Engineer: The binder covers a patch of loops, short stretches of strand and a helix end on the host attachment protein of a Hyphomicrobiaceae bacterium. The target, possibly one domain of that protein, is MKLGANMWIAVLDGAKGLVLVNEGTALEPRLVVRQSFSQDNPPTREQGSDRPGRMNDAVGRHKSSMEAPDLHQRAEDEFVSGIVGELEGAAAKGAFDKIVLVAPPVALGTIRKEIGRALQDKIVKEIAADYVKLPVSEIGKAVERALEG

The starting antibody Fv is VH: EVQLQESGPSLVKPSQTLSLTCSVTGDTDTVYHWSWIRKFPGNKLEYMGYIAMSGTIKYHPSLKSRISITRDTSKNQYYLQLNSVTTEDTATYYCARMFKHYWGQGTSVTVSS VL: DIVLTQSPATLSVTPGDSVSLSCRASQSVDDDLHWYQQKSHESPRLLIKYAADLVSGIPSRFSGSGSGTDFTLSINSVETEDFGMYFCQQNFPLSWTFGGGTKLEIK

The predicted pose of the binder on its target:
């Protein structure tokens, strides 16, 4: 399969995302950023309480880096779920016919839990990687290799 | 709901420039290729070219020296110019949004002296 | 350029018949082959995308098959509203082209 005209590529991790569209052809691709996403999500340690005496209960020992649900991971999951919701809406409206997802394994797990039928039917490849910080040209090359492969 | 409507002259003399306008109403929310296609007498279709949301343009190679596709996003209008027309350019001209399956109703253009 | 050759040029049938329309590409277009219908006094509409994917709202009597160079549009039990022109179209790799069309007409 080739990186065809109007194929979408969603590249994301828990903090940043890009949606790319091929506005060219399969032989002469032209990837353009359609949308970008970002959030400020400091590590959970920086968000934690400084009340050790309140943490007297031994039940929490195996949760040593957390005082409540992991706020950092919850923020990442909500960020990913928000992007999936936008992709699902675009898929249902017929904005694209084929999409490639590029995300780390944890984010792909979140995507699979949230995905609806409209988006699922249009995914042609999933790449378990964090490519958000790569130049667009390198993302394009990696996707082309994966589609051929 | 998206509506596409072509407008322009129905008669153009040979060697002149054909200029057509596509007016689009309704759709504001997705990336699309806005295309010009023509249907010749005898029912042959020819894809002329497109303009994408970012301004990326691609022309059919056989028309590259004569064609110009432009837009005015504030008016939601897309334009076709075809220079140095001959009688072989007589056709029905359509604008289309290919990936949402919307075509205009078409406008007939005759090139004749 | 990729040439799409449609056959037959004209197909005369009785309503209720099942038919197949052929499109052959001069070189492989993978699955990037699409089918349009144009009825009299109407604009073309997309029926099938990517060789076999039926467009939402198109009757299930239409189906597509093929890959590479040989493609078929099938109409199971033709209805009177199906008469008109049928075109195949490809987007691969550098330019978009249409086939010459097949006219489906009443016998």
């Amino acid at each position: 399969m080739k990186l065809g005209a109007n194929m979408w590529i969603a590249v994301l991790d828990g903090a940043k995302g890009l949606v790319l569209v091929n506005e060219g052809t399969a032989l002469e691709p032209r990837l353009v950023v359609r949308q970008s996403f970002s959030q400020d999500n400091p590590p959970t340690r920086e968000q934690g309480s400084d009340r050790p005496g309140r943490m007297n209960d031994a039940v929490g020992r195996h949760k040593s880096s957390m005082e409540a649900p992991d706020l950092h991971q919850r923020a990442e999951d909500e960020f990913v779920s928000g992007i999936v919701g936008e992709l699902e809406g675009a898929a249902a409206k017929g904005a694209f016919d084929k999409i490639v997802l590029v995300a780390p394994p944890v984010a792909l797990g979140t995507i699979r839990k949230e995905i609806g039928r409209a988006l699922q039917d249009k995914i042609v490849k999933e790449i378990a990687a964090d490519y958000v910080k790569l130049p667009v040209s390198e993302i394009g090359k990696a996707v082309e290799r994966a589609l051929e492969g | 709901e998206v509506q596409l409507q072509e407008s322009g002259p129905s008669l153009v003399k040979p060697s002149q420039t054909l200029s057509l306008t596509c007016s689009v109403t309704g759709d504001t929310d997705t990336v699309y290729h806005w295309s010009w296609i023509r249907k010749f007498p005898g029912n042959k279709l020819e894809y002329m070219g497109y303009i994408a949301m970012s301004g990326t343009i691609k022309y059919h190679p056989s028309l590259k020296s004569r064609i110009s596709i432009t837009r005015d996003t504030s008016k939601n209008q897309y334009y076709l110019q075809l220079n140095s027309v001959t009688t072989e350019d007589t056709a029905t001209y359509y604008c289309a949004r290919m990936f949402k399956h919307y075509w205009g109703q078409g406008t007939s253009v005759t090139v004749s002296s | 350029d990729i040439v799409l050759t449609q056959s037959p040029a004209t197909l005369s049938v009785t309503p209720g018949d099942s038919v197949s329309l052929s499109c052959r590409a001069s070189q492989s277009v993978d699955d990037d082959l699409h089918w349009y219908q144009q009825k009299s006094h109407e604009s073309p509409r997309l029926l099938i995308k990517y060789a076999a994917d039926l467009v939402s709202g198109i009757p299930s009597r239409f189906s597509g098959s093929g890959s590479g160079t040989d493609f078929t549009l099938s109409i199971n039990s033709v209805e009177t509203e199906d008469f008109g022109m049928y075109f195949c179209q490809q987007n691969f790799p550098l330019s978009w082209t249409f086939g010459g069309g097949t006219k489906l007409e009443i016998k």

What holds them together?

Analyst: VH meets target Asn6, Glu23, Arg30, Arg34 and the stretch from Lys93 to Ala95. VL covers the target's N-terminus, the loop from Thr25 to Glu28, and Asp97 and Lys98. Numbering is sequential along each chain. Nothing here has been made or tested, so all structures and binding effects are predictions.

Engineer: The first trial combines VH T30V, Y32D and A52D with VL K49G. What happens?

Analyst: Predicted binding is greatly reduced, and the variant cannot be placed reliably. In the starting design, VH Tyr32 rests against target Ala95, VH Ala52 against target Glu23, and VL Lys49 forms a salt bridge with target Asp97. VH Thr30 is peripheral. Losing that bridge and putting an aspartate beside a glutamate could both hurt, but neither is isolated.

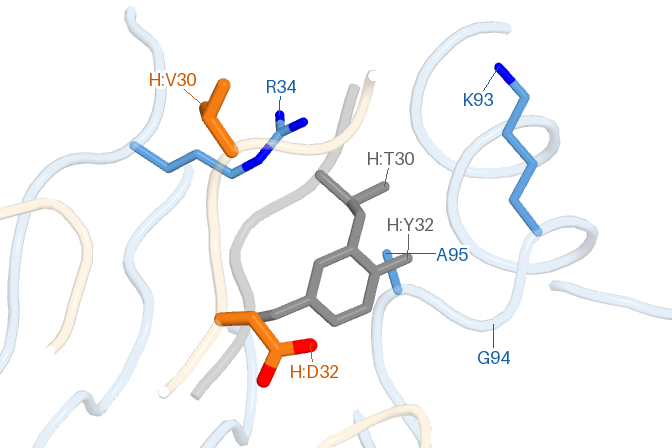
VH Y32D and T30V are laid onto the earlier pose near target Arg34, Lys93, Gly94 and Ala95, with old side chains gray, new ones orange and target residues blue. Throughout, dashed lines are the polar contacts of just the one model drawn; only those that persist from model to model count as bonds in the text.

Engineer: What about VH A52S and F99V?

Analyst: The pair is predicted to be severely damaging, with no dependable pose. VH Phe99 lies against target Asn6, and valine may be too short to fill that space. Serine also adds a hydroxyl where VH Ala52 meets target Glu23, so either could be responsible.

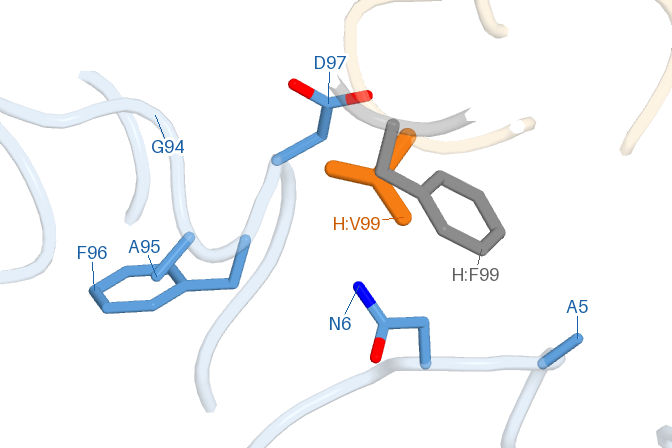
VH F99V is shown with target Ala5, Asn6 and Gly94 to Asp97.

Engineer: And VH D29Q, Y50F and T56D with VL Y50W?

Analyst: That variant is far less likely to bind, by the model, and its position is uncertain. VH Asp29 loses the charge that pairs with target Lys93, and VH Tyr50 loses the hydroxyl that can hydrogen-bond to the backbone of target Glu23. VH Thr56, which bonds to target Glu23 and Arg30, becomes an acid, potentially repelling the glutamate. The ring beside target Asp97 and Lys98, VL Tyr50, grows too.

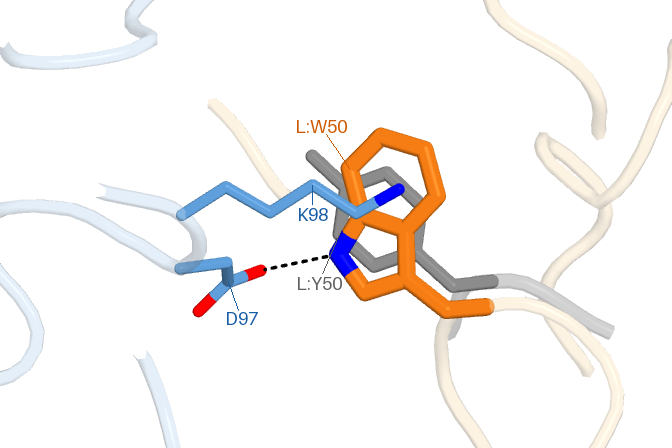
VL Y50W is shown beside target Asp97 and Lys98.

Engineer: How do VH D29E, VH T56I and VL Y50I fare?

Analyst: Predicted binding falls sharply, with no trustworthy pose. Glutamate keeps the charge of VH Asp29 but changes its reach. Isoleucine can supply neither the side-chain hydrogen bonds of VH Thr56 nor the flat face that VL Tyr50 presents to target Asp97 and Lys98. The starting design remains the running best.

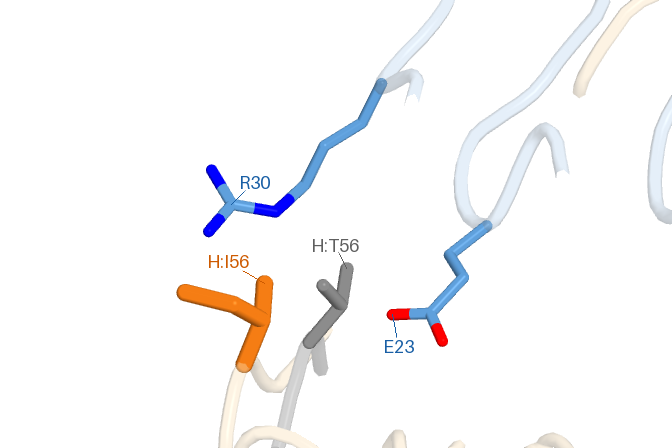
VH T56I is laid onto the earlier pose beside target Glu23 and Arg30.

Engineer: What does VH H33W do?

Analyst: It is predicted to be highly advantageous and becomes the running best. The histidine touches target Asn6 and Glu23. Tryptophan keeps those contacts, reaches target Asn22 and hydrogen-bonds to Asn6. Its larger ring probably fills the site better while still offering a hydrogen-bond donor. Elsewhere, VL Asp30 gains a bond to the backbone of target Lys2, while VH Val31, Ser54 and Lys100 lose some packing. As the only substitution, H33W gets the credit.

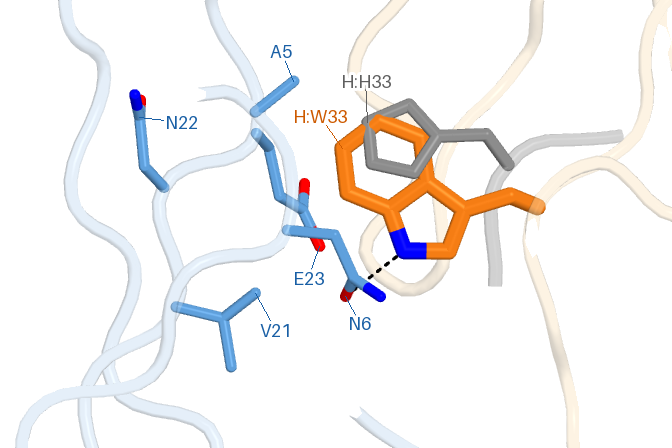
VH H33W is shown among target Ala5, Asn6, Val21, Asn22 and Glu23.

Engineer: From there, what of VH W33N, S54R and K100W?

Analyst: Together they are predicted to be very damaging, and no reliable pose emerges. Asparagine cannot cover target Asn6, Asn22 and Glu23 as VH Trp33 does. VH Ser54 hydrogen-bonds to Glu23, and arginine may be too bulky there despite its complementary charge. Replacing VH Lys100 also puts its bond to the backbone of target Lys93 at risk.

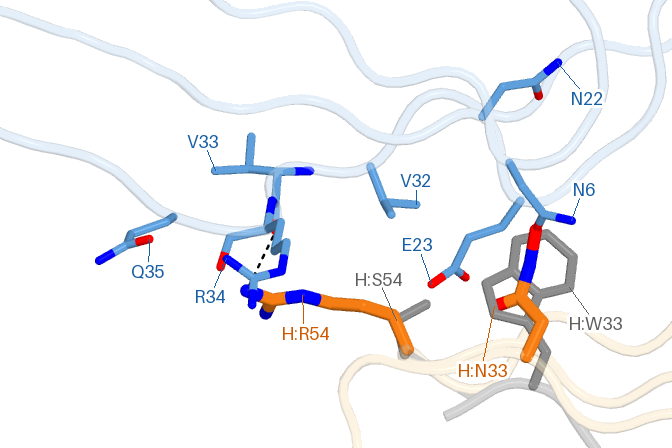
VH S54R and W33N are shown with target Asn6, Asn22, Glu23 and Val32 to Gln35.

Engineer: What follows from VH T30D and V31I?

Analyst: Predicted binding is improved, and both are carried forward. Neither position holds a steady target contact before or after, although VH Lys100 regains its contact with target Gly94. An effect on loop shape is possible, but the contacts do not really explain the gain.

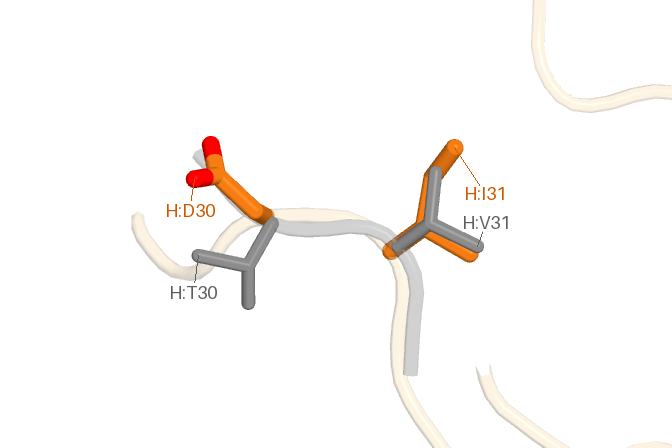
VH V31I and T30D are shown, with no target residue close enough to draw.

Engineer: Next come VH W33R and Y50L with VL Y50L and L94I.

Analyst: By the model, this variant is much less likely to bind, and it has no settled position. Several aromatic rings go at once: VH Trp33 at target Asn6, VH Tyr50 at target Glu23, and VL Tyr50 at target Asp97 and Lys98. Flexible arginine and shorter leucines probably fit those surfaces poorly. VL Leu94, against target Leu27 and Glu28, changes only its branching.

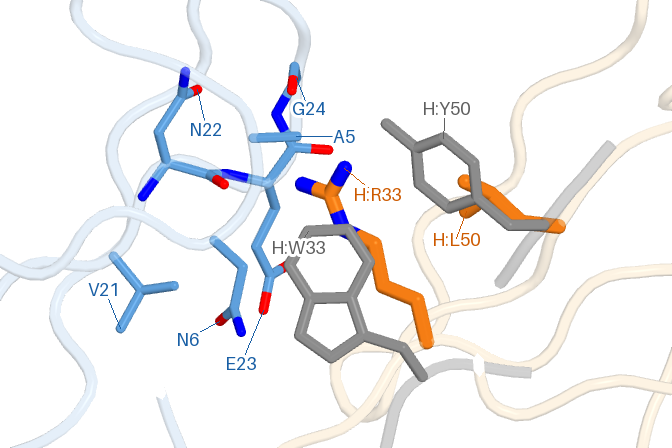
VH W33R and Y50L are laid onto the earlier pose near target Ala5, Asn6 and Val21 to Gly24.

Engineer: And VH D29F and G55A with VL D31A and Y50L?

Analyst: Predicted binding is reduced. VL Ala31 cannot make the aspartate's salt bridge to target Lys98, and VL Leu50 loses the tyrosine's hold on target Asp97 and Lys98. That is the likeliest cause, because the VH changes disturb less: position 29 loses only a faint contact with target Lys93, and position 55 still just grazes target Glu23.

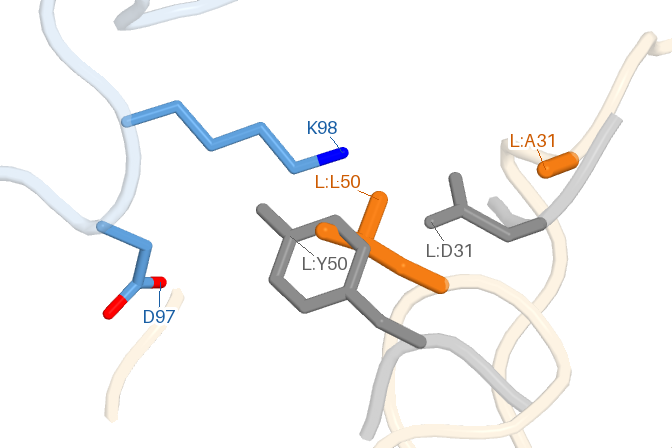
VL Y50L and D31A are shown beside target Asp97 and Lys98.

Engineer: What does VL L94N do alone?

Analyst: It is predicted to be tolerated, with about the same result, so the running best stays. Asparagine keeps the leucine's contact with target Leu27 but loses target Glu28, while VH Arg97 gains a hydrogen bond to the backbone of target Lys93. A hydrophobic side chain seems optional at VL 94.

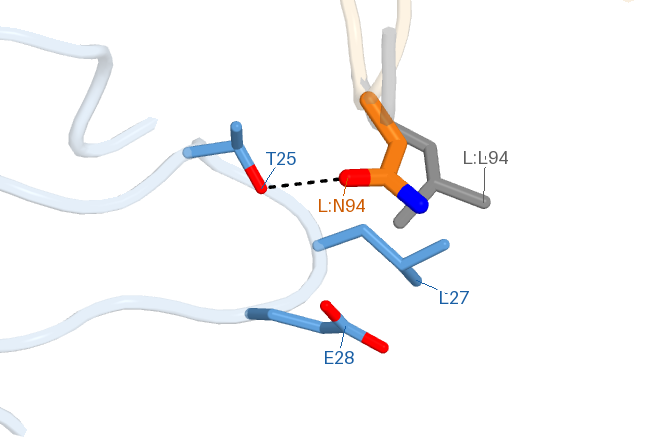
VL L94N is shown with target Thr25, Leu27 and Glu28.

Engineer: What if VL L94N comes with VH M53P and H101N?

Analyst: The combination is more likely to bind, by the model, and all three substitutions join the running best. VL Asn94 again touches target Leu27. VH Pro53 gives up the methionine's contact with target Trp8 and its backbone bond to target Glu23, and VH 101 has no steady contact either way. VL Lys49 gains packing against target Asp97, while VH Phe99 loses target Ala5. Since L94N alone is neutral, the VH changes probably matter. Proline may stiffen its loop, but the contacts offer no clear explanation.

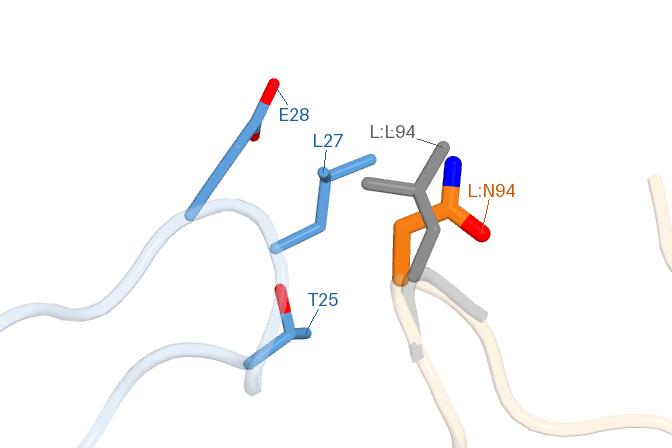
VL L94N is drawn beside target Thr25, Leu27 and Glu28.

Engineer: How about VH D29H, I31L and T56S?

Analyst: These are predicted to be damaging. In the running best, VH Asp29 forms a salt bridge with target Lys93, and VH Ile31 now touches target Arg34 and Ala95. Histidine loses the bridge, leucine keeps only Arg34, and VL Lys49 loses its packing against target Asp97. VH Ser56 preserves the threonine's hydrogen bonds to target Glu23 and Arg30, so the other two substitutions are likelier causes.

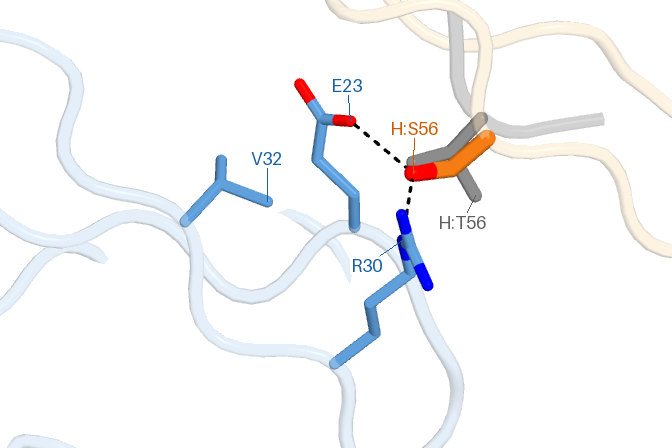
VH T56S is shown with target Glu23, Arg30 and Val32.

Engineer: And VH R97N with VL Y50W and P93L?

Analyst: Predicted binding is essentially unchanged, and none is kept. VL Trp50 retains the tyrosine's contacts with target Asp97 and Lys98 and hydrogen-bonds to Asp97, suggesting that either ring can serve. VL Leu93 loses the proline's backbone bonds to target Thr25, Ala26 and Leu27, though VL Phe92 picks up one to Ala26. VH 97 has no steady contact before or after. Gains and losses may cancel.

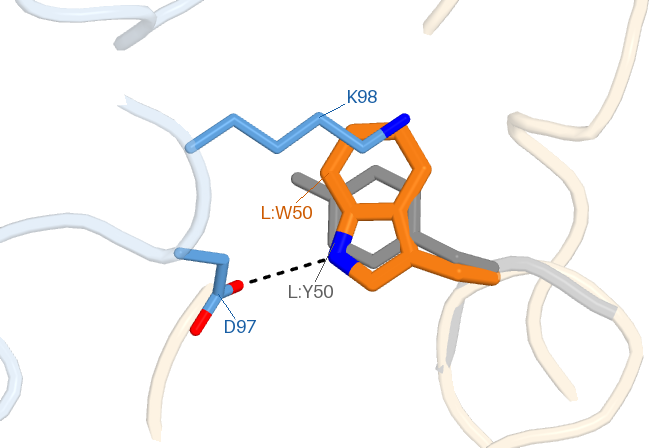
VL Y50W is drawn next to target Asp97 and Lys98.

Engineer: What about VH A52V and T56S with VL P93S and W96F?

Analyst: Predicted binding is improved, making this the running best. VH Val52 offers target Glu23 more nonpolar surface than alanine. VH Asp27 gains a salt bridge to target Lys93, and VL Asp30 gains packing and a hydrogen bond at target Lys2.

Much also loosens. VH Ser56 only skims target Arg30, and VH Tyr50 loses its bond to target Glu23. VL Ser93 keeps target Leu27 but not the proline's backbone bonds, and VL Phe96 loses the tryptophan's contact with target Ala5 and most of that with Thr25. The interface may settle differently, and no single substitution can be credited.

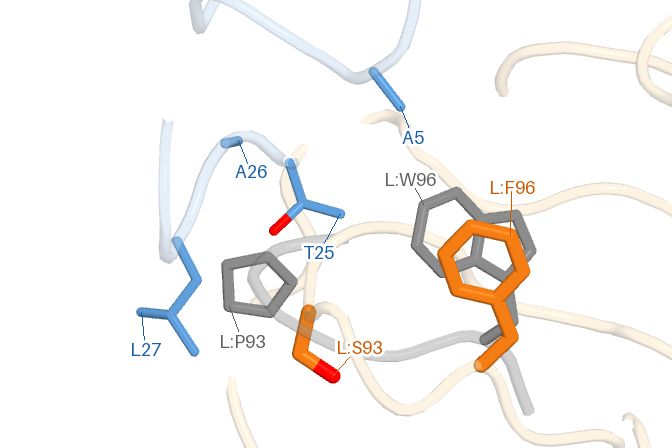
VL P93S and W96F are shown with target Ala5, Thr25, Ala26 and Leu27.

Engineer: What do VH Y32F and VL N91D do?

Analyst: They leave predicted binding about level and are not kept. VH Phe32 meets target Ala95 as tyrosine does, suggesting the hydroxyl is dispensable. VL 91 still only brushes target Ala5 and Thr25. VH Asp27 loses its salt bridge and VH Lys100 approaches the like-charged target Lys122, with little net effect.

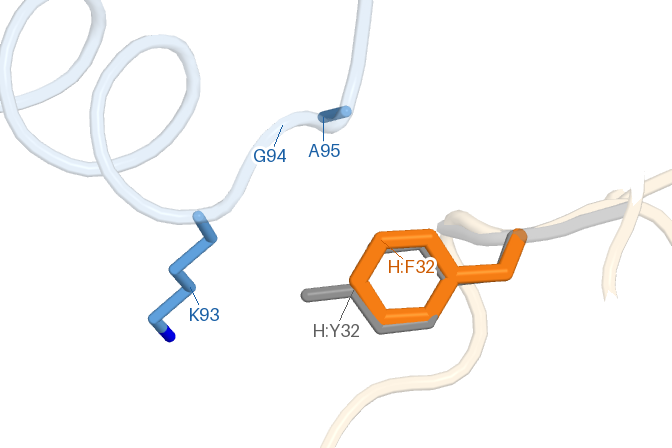
VH Y32F is shown beside target Lys93, Gly94 and Ala95.

Engineer: Which design is best overall?

Analyst: The one carrying VH T30D, V31I, H33W, A52V, M53P, T56S and H101N with VL P93S, L94N and W96F. Its predicted binding is greatly improved over the start, and its modelled interface is confident. Its sequence is VH: EVQLQESGPSLVKPSQTLSLTCSVTGDTDDIYWWSWIRKFPGNKLEYMGYIVPSGSIKYHPSLKSRISITRDTSKNQYYLQLNSVTTEDTATYYCARMFKNYWGQGTSVTVSS VL: DIVLTQSPATLSVTPGDSVSLSCRASQSVDDDLHWYQQKSHESPRLLIKYAADLVSGIPSRFSGSGSGTDFTLSINSVETEDFGMYFCQQNFSNSFTFGGGTKLEIK

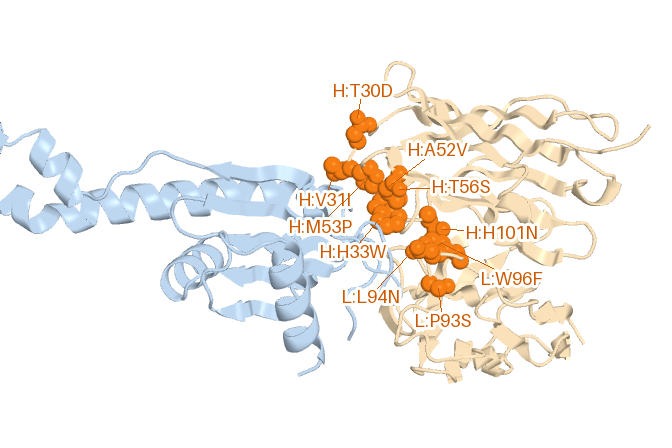
The final complex shows the target in pale blue, the binder in pale orange and side chains that differ from the start as orange spheres.

Engineer: So what does this target want from a binder?

Analyst: Most clearly, the predictions favor tryptophan at VH 33, covering target Ala5, Asn6 and Glu23 and hydrogen-bonding to Asn6. The other preferences rest largely on grouped substitutions. Around Glu23, they favor compact nonpolar residues at VH 52 and 53 and a small hydrogen-bonding one at VH 54. Aromatic rings suit VH 32, VH 99 and VL 50, facing target Ala95, Asn6 and the Asp97–Lys98 pair respectively.

They also favor complementary charges: VH Asp27 and Asp29 for target Lys93, VL Asp31 for target Lys98, and VL Lys49 for target Asp97. VL 92 to 94 follows the target's Thr25 to Glu28 loop, partly through backbone bonds, and accepts varied side chains at 93 and 94. The things to avoid are removing those charges, replacing those rings with small or aliphatic residues, and crowding Glu23 with acids or long side chains.